# Mutating an antibody Fv against a Brevibacillus protein

The target is the phage ABA sandwich domain-containing protein from Brevibacillus.

Target sequence: MTEQQIIETLATKVMGWEKRDLQELDYWYHDGKVICRRGNWNPLQNKADAWMIVKKLEQEFDAVCLMKEGEEWRFYVGRYDADEYEATAPTAQEAICNVAIKAVEATE

Starting Fv, numbered sequentially along each chain: VH: DVQLQESGPSLVKPSQTLSLTCSVTGDSITSDQWSWIRKFPGNRLEYMGYVSTRGKAYYNPSLKSRISITRDTSKNQYYLDLNSVTTEDTATYYCANRAGNYWGQGTLVTVSA VL: DIVLTQSPATLSVTPGNSVSLSCRASQSVDNNLHWYQQKSHESPRLLIKYIDQRRSGIPSRFRGRGRGTRFRLSINSVETEDFGMYFCQQYSGTTSTFGGGTKLEIK

Computed backbone of the complex, before any changes:
Amino acid sequence: MTEQQIIETLATKVMGWEKRDLQELDYWYHDGKVICRRGNWNPLQNKADAWMIVKKLEQEFDAVCLMKEGEEWRFYVGRYDADEYEATAPTAQEAICNVAIKAVEATE
Amino acid sequence: DVQLQESGPSLVKPSQTLSLTCSVTGDSITSDQWSWIRKFPGNRLEYMGYVSTRGKAYYNPSLKSRISITRDTSKNQYYLDLNSVTTEDTATYYCANRAGNYWGQGTLVTVSA
Amino acid sequence: DIVLTQSPATLSVTPGNSVSLSCRASQSVDNNLHWYQQKSHESPRLLIKYIDQRRSGIPSRFRGRGRGTRFRLSINSVETEDFGMYFCQQYSGTTSTFGGGTKLEIK
Repeated sequence: MTEQQIIETLATKVMGWEKRDLQELDYWYHDGKVICRRGNWNPLQNKADAWMIVKKLEQEFDAVCLMKEGEEWRFYVGRYDADEYEATAPTAQEAICNVAIKAVEATE
Repeated sequence: DVQLQESGPSLVKPSQTLSLTCSVTGDSITSDQWSWIRKFPGNRLEYMGYVSTRGKAYYNPSLKSRISITRDTSKNQYYLDLNSVTTEDTATYYCANRAGNYWGQGTLVTVSA
Repeated sequence: DIVLTQSPATLSVTPGNSVSLSCRASQSVDNNLHWYQQKSHESPRLLIKYIDQRRSGIPSRFRGRGRGTRFRLSINSVETEDFGMYFCQQYSGTTSTFGGGTKLEIK
């Protein structure tokens, strides 16, 4: 997947957001509200954006763990007696996004 | 369907270097952290170290002066070199990813004159 | 270094009875405590991650619990295929240690 495909999958399938264009401006939209400009959300690079994904995953999983391992990060989510997903990456944002992608792809 | 397979000699003489290869199939070696673990007679497990997704190795401090873990991304293999072995290094050697999801079947290495 | 101390070293049990295995860490490992089974002539098998997260395909009779430095693996109604060695492991930071193991054997 390209970086843009990852971001769009996370926005639509993890966060539940929709694309909306208003007067030639591009937005993420949810529950009757504009969330942000589509180009302003990048959880692969921005920590605050990645943390929005963590908060969403905390609603769905019983265990959520983020750990630093030298120069790498590990992120894990799990449901008791059910699904678990884990990834290691050079940044916390990448580990979080990779786990979220795995979780979404497994439900298809 | 990630699979790991250890290969190398089953007999090594004291003072020599023990060299093992782990061949990984079903995933890229750059996508995970890869470990060496050994089991001694008497069922004690020892974590020896791992190589990171970026190729940096981290070692058990008790082995630091004698151990080297490296990888070859073009062959999708990683390696253990343990220098100056003694009979106390006789063990079954395993390769595994660091999270412990995938293990090789293990290879017994005997150190004997 | 973090030392994991498992007890008892050997546990003899009649199939159908329940057991509880102990793992104690020399310092807090937070949630980074995992359990393995190893039967004769097999590679270790990961049972439980992060204290209590049972792996897919692991029977529900295996349950983990604990916090901080004290952890337990329970096996309700032990079956004949459950005999073998059990190890706890932690891998915080860049190091990792295993406990000394508990041998579960038929009484």

Every structure and binding outcome here is predicted, and none is measured.

## Heavy-chain Arg54 to Ser; light-chain Asp52 to Thr and Gly93 to Asn

Problem: After these mutations, does the antibody bind more or less avidly?

Solution: More avidly, the prediction suggests. Light-chain Gly93 only grazes the target, whereas Asn93 hydrogen-bonds to the target's Gly70 backbone. The other two new residues make marginal contact, and some packing is lost. The new bond may explain the gain, but no mutation is isolated. This candidate becomes the current lead.

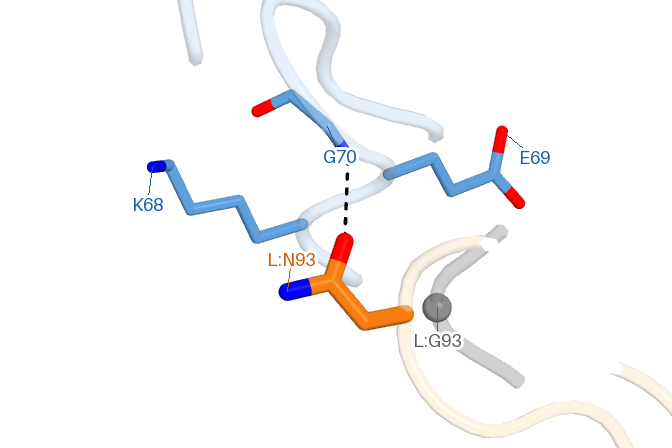
Light-chain Gly93 to Asn (old in gray, new in orange) beside target Lys68, Glu69 and Gly70 (blue). The close-ups each come from a single predicted structure, whose polar contacts are dashed; a bond that most other predictions lack is treated as absent in the text.

## Heavy-chain Lys56 to Asn; light-chain Arg54 to Ile and Asn93 to Gln

Problem: Is this candidate a stronger binder than the current lead?

Solution: No, it is predicted to be far weaker, with no reliable pose. In the lead, heavy-chain Lys56 and light-chain Arg54 form salt bridges with target Glu71 and Asp81, respectively. Removing both charges probably hurts, and the longer Gln may miss target Gly70.

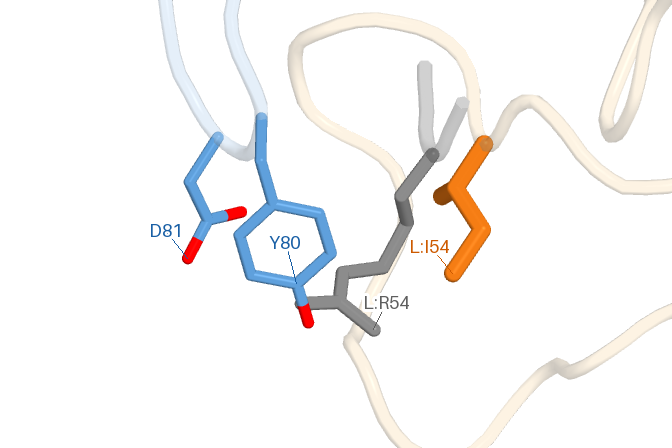
Light-chain Arg54 to Ile beside target Tyr80 and Asp81.

## Heavy-chain Ser52 to Asn and Tyr58 to Ile; light-chain Asn31 to Phe

Problem: In which direction do these mutations push binding?

Solution: Downward, as modelled. Heavy-chain Asn52 gains packing against target Glu72, but Ile58 loses the tyrosine's contacts with target Gly70 and Glu71. Light-chain Phe31 loses touch with target Cys65, and hydrogen bonds to target Glu69 and Gly70 also vanish. The losses apparently outweigh the gain.

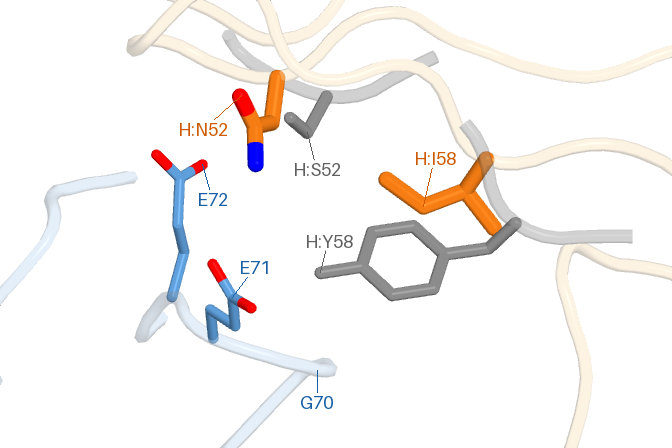
Heavy-chain Tyr58 to Ile and Ser52 to Asn beside target Gly70, Glu71 and Glu72.

## Light-chain Tyr50 to Ser

Problem: Does this mutation make binding more or less avid?

Solution: Far less avid, by prediction, and the antibody cannot be placed with confidence. The tyrosine lies against target Cys65, Met67 and Tyr76 and hydrogen-bonds to Glu86. Serine keeps a hydroxyl but is probably too short for either job.

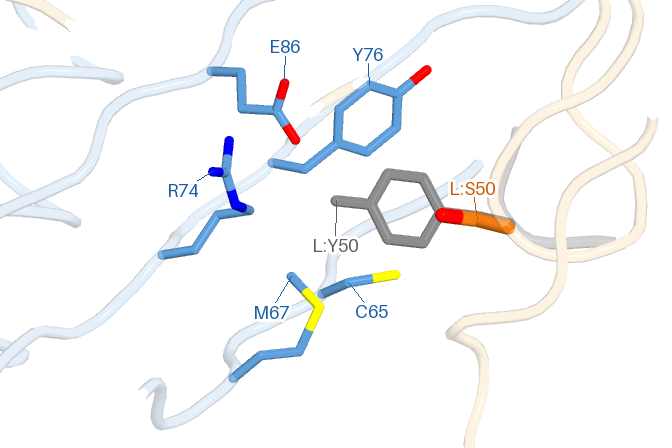
Light-chain Tyr50 to Ser, overlaid on the earlier pose, near target Cys65, Met67, Tyr76 and Glu86.

## Heavy-chain Gln33 to Tyr

Problem: Does this candidate bind more strongly than the current lead?

Solution: No, computed binding is far weaker and the pose uncertain. Glutamine's amide both donates and accepts hydrogen bonds, linking target Glu69, Glu72 and Arg74. A bulky ring likely cannot reproduce that network.

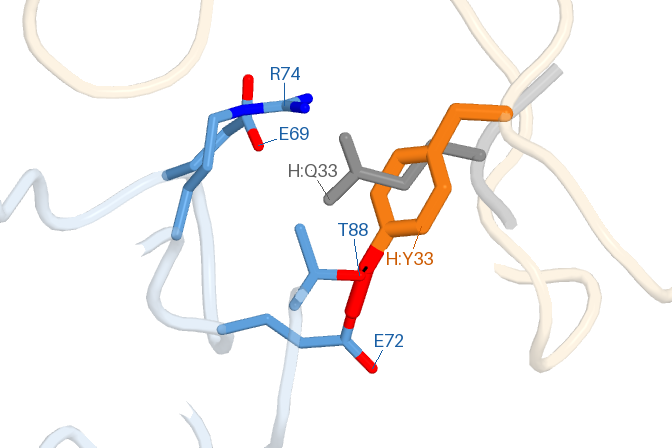
Heavy-chain Gln33 to Tyr beside target Glu69, Glu72, Arg74 and Thr88.

## Heavy-chain Ser52 to Leu and Arg98 to Glu; light-chain Thr52 to Gly

Problem: Which way does binding move with these mutations?

Solution: Sharply downward in the prediction, which finds no dependable pose. Heavy-chain Arg98 forms a salt bridge with target Glu69, so reversing its charge may bring repulsion. The other two positions make little contact in the lead but could share the blame.

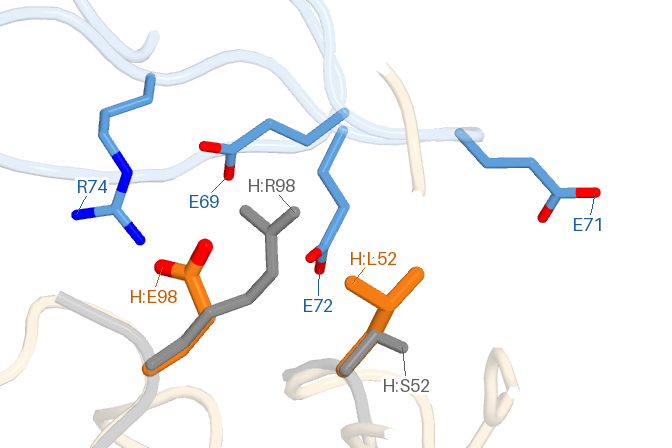
Heavy-chain Arg98 to Glu and Ser52 to Leu, overlaid on the earlier pose, near target Glu69, Glu71, Glu72 and Arg74.

## Heavy-chain Thr53 to Arg and Arg98 to Ser; light-chain Gln53 to His

Problem: Is the target now bound more or less avidly?

Solution: Much less avidly, according to the prediction, with no convincing complex. Heavy-chain Ser98 cannot keep the salt bridge to target Glu69. Heavy-chain Thr53's bonds to target Glu72 and light-chain Gln53's packing against target Ala63 and Tyr76 may suffer too.

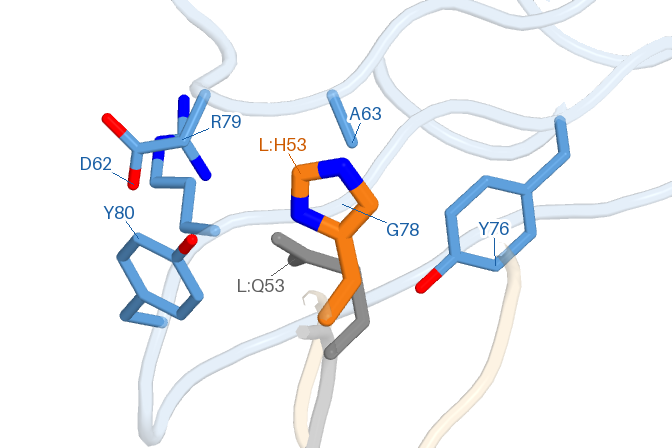
Light-chain Gln53 to His beside target Ala63, Tyr76 and Tyr80.

## Heavy-chain Tyr58 to Leu and Arg98 to Tyr; light-chain Tyr50 to Phe

Problem: Is this a stronger binder than the current lead?

Solution: No, it is expected to be far weaker, and its placement is unresolved. The mutations remove groups that bond to the target's Glu71 backbone, Glu69 and Glu86, respectively. Hydrophobic bulk seems a poor substitute for this set of polar contacts.

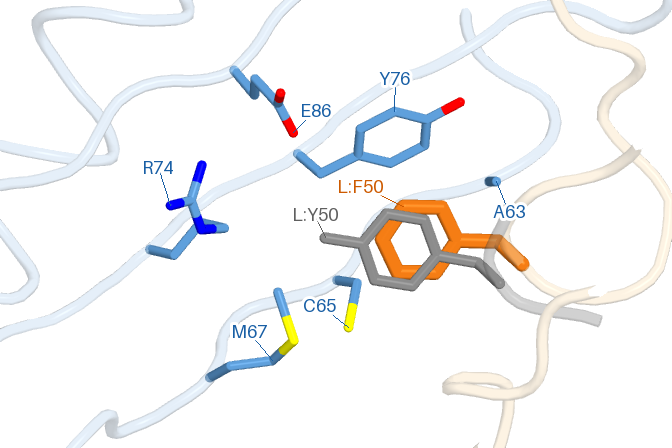
Light-chain Tyr50 to Phe beside target Cys65, Met67, Tyr76 and Glu86.

## Heavy-chain Ala99 to Pro

Problem: In which direction does this mutation push binding?

Solution: Nowhere; predicted binding stays about level. Alanine has no stable contact, while proline rests against target Arg74, apparently to little benefit. The current lead keeps alanine.

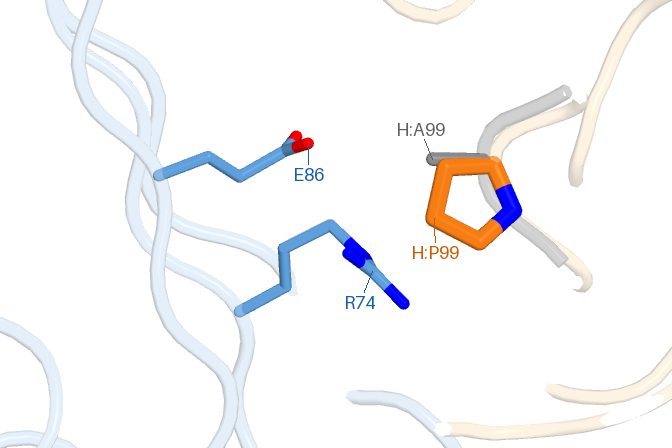
Heavy-chain Ala99 to Pro beside target Arg74 and Glu86.

## Heavy-chain Ser54 to Arg; light-chain Asn93 to Gly and Ser96 to Ala

Problem: After these mutations, is binding more or less avid?

Solution: Far less avid, as computed, with no trustworthy pose. Light-chain Gly93 lacks the amide that reaches target Gly70, while the other two positions make little or no contact in the lead. Since two mutations merely restore starting residues, contacts do not fully explain the collapse.

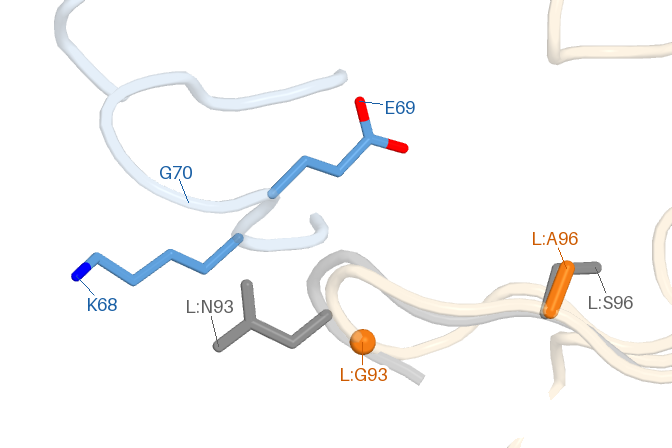
Light-chain Asn93 to Gly and Ser96 to Ala, overlaid on the earlier pose, near target Lys68, Glu69 and Gly70.

## Light-chain Val29 to Asn

Problem: Is this candidate a stronger binder than the current lead?

Solution: Yes, it is predicted to be stronger. Neither residue at this CDR-L1 position makes lasting contact with the target, so contacts do not explain the gain. This candidate becomes the current lead.

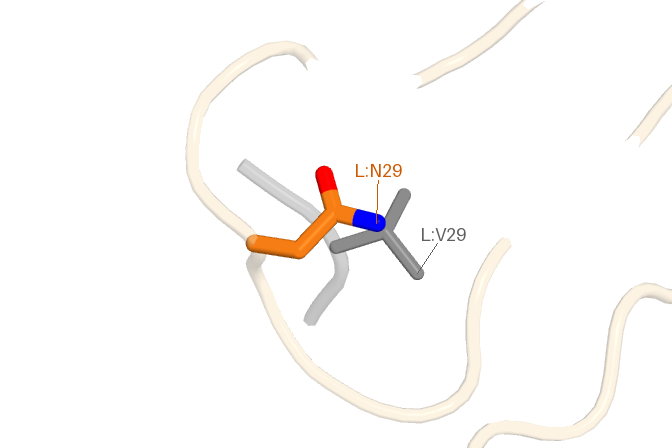
Light-chain Val29 to Asn, with no target residue close enough to draw.

## Heavy-chain Tyr50 to Asp; light-chain Lys49 to Gly and Asn93 to Ser

Problem: Where do these mutations send binding?

Solution: Steeply downward in the model, with no settled pose. Light-chain Lys49, a framework residue, forms salt bridges with target Glu84 and Glu86, which glycine cannot do. Heavy-chain Asp50 may also repel target Glu69, and light-chain Ser93 may fall short of target Gly70.

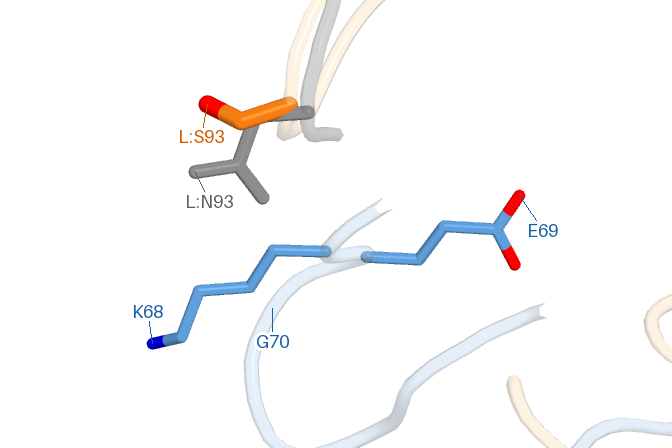
Light-chain Asn93 to Ser, overlaid on the earlier pose, near target Lys68, Glu69 and Gly70.

## Heavy-chain Ser54 to Lys

Problem: Does the antibody now bind more or less avidly?

Solution: Apparently neither; predicted binding looks unchanged. Both residues only brush target Glu72, so the added charge gains no salt bridge. Serine stays.

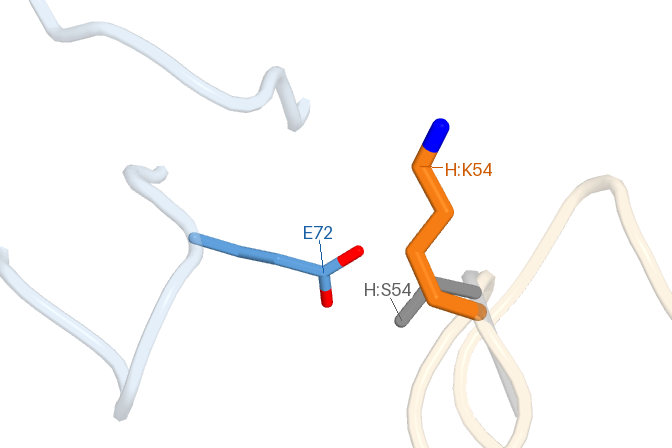
Heavy-chain Ser54 to Lys beside target Glu72.

## Heavy-chain Tyr58 to Pro

Problem: Is this candidate stronger than the current lead?

Solution: No, modelled binding is far weaker. Proline loses the tyrosine's packing against target Gly70 and its hydrogen bond to the Glu71 backbone. Light-chain bonds to target Glu84 and Tyr80 also disappear, suggesting a wider disturbance.

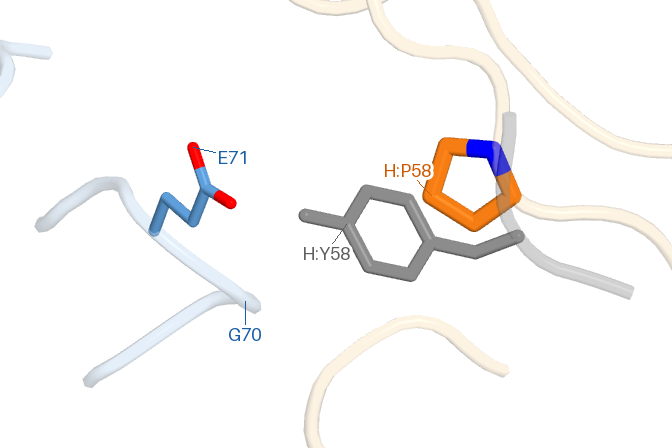
Heavy-chain Tyr58 to Pro beside target Gly70 and Glu71.

## Heavy-chain Thr53 to Val; light-chain Asn32 to Phe and Lys49 to Arg

Problem: Which way do these mutations push binding?

Solution: Downward, by prediction. Heavy-chain Val53 keeps only the backbone hydrogen bond to target Glu72. Light-chain Arg49 retains the bridge to target Glu86 but loses Glu84 and sits near the target's like-charged Arg74. Light-chain Phe32 adds packing against target Cys65, seemingly too little to compensate.

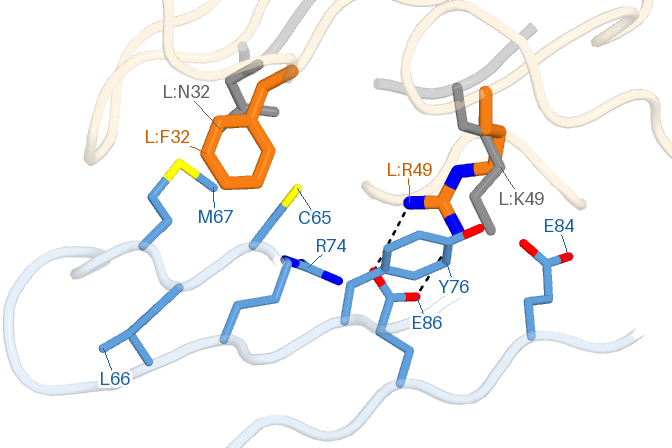
Light-chain Lys49 to Arg and Asn32 to Phe beside target Cys65, Met67, Arg74, Glu84 and Glu86.

## Heavy-chain Ser52 to Leu

Problem: With this mutation alone, is binding more or less avid?

Solution: Much less avid, the model suggests. Leucine presses against target Glu72, which serine only skims. However, heavy-chain Gln33 loses its hydrogen bonds to target Glu69 and Arg74, and heavy-chain Tyr58 its bond to target Glu71. The extra bulk probably displaces these neighbours.

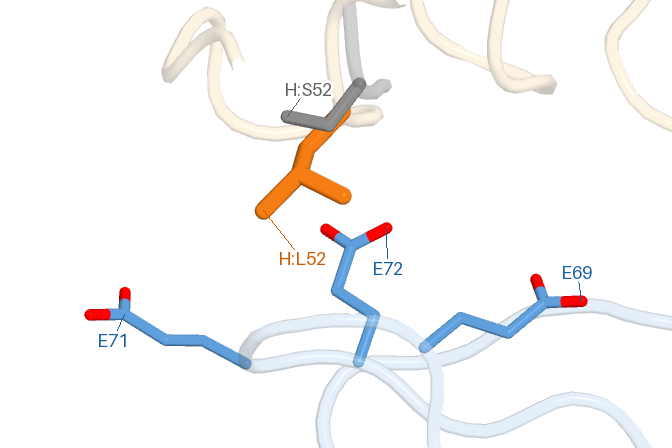
Heavy-chain Ser52 to Leu beside target Glu69, Glu71 and Glu72.

## Heavy-chain Thr53 to Ile and Asn101 to Ser; light-chain Gln53 to Met

Problem: Does this candidate bind more strongly than the current lead?

Solution: Yes, predicted binding is stronger. Light-chain Met53 keeps contact with target Ala63 and Tyr76 and extends to Gly78, Arg79 and Tyr80. Heavy-chain Ile53 gives up a side-chain hydrogen bond to target Glu72 but still packs there and reaches Thr88. Heavy-chain position 101 has no stable contact either way. Broader packing plausibly explains the gain, though no mutation is isolated. All three are kept.

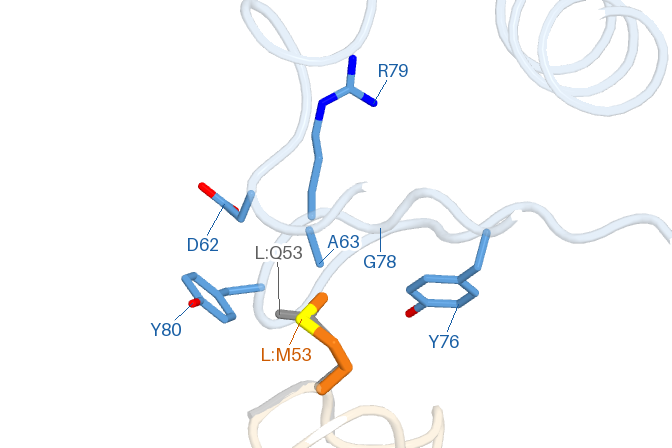
Light-chain Gln53 to Met beside target Ala63, Tyr76, Gly78, Arg79 and Tyr80.

## What this target wants

That last candidate is the best overall, predicted to bind far better than the start, with a confidently modelled interface. It carries heavy-chain Ile53, Ser54 and Ser101, and light-chain Asn29, Thr52, Met53 and Asn93.

Final Fv: VH: DVQLQESGPSLVKPSQTLSLTCSVTGDSITSDQWSWIRKFPGNRLEYMGYVSISGKAYYNPSLKSRISITRDTSKNQYYLDLNSVTTEDTATYYCANRAGSYWGQGTLVTVSA VL: DIVLTQSPATLSVTPGNSVSLSCRASQSNDNNLHWYQQKSHESPRLLIKYITMRRSGIPSRFRGRGRGTRFRLSINSVETEDFGMYFCQQYSNTTSTFGGGTKLEIK

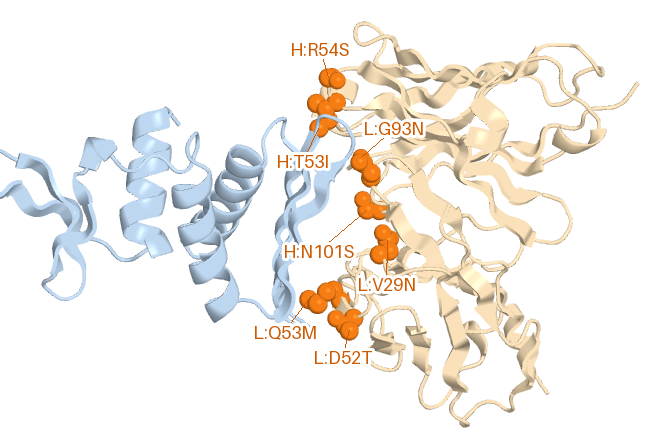
The final complex, with the target pale blue, the antibody pale orange and side chains that differ from the start as orange spheres.

Single mutations give the clearest evidence. The predictions favor an amide at heavy-chain 33, tyrosines at heavy-chain 58 and light-chain 50, a small residue at heavy-chain 52 and, for unclear reasons, Asn at light-chain 29.

Less certainly, from combined mutations, they favor positive charges facing the target's acids: heavy-chain Lys56 and Arg98, and light-chain Lys49 and Arg54. They also favor light-chain Asn93 beside target Gly70, and hydrophobic packing from heavy-chain Ile53 and light-chain Met53.

They disfavor stripping away salt bridges, losing either of those tyrosines, and crowding the hydrogen-bond network around target Glu69, Glu72 and Arg74.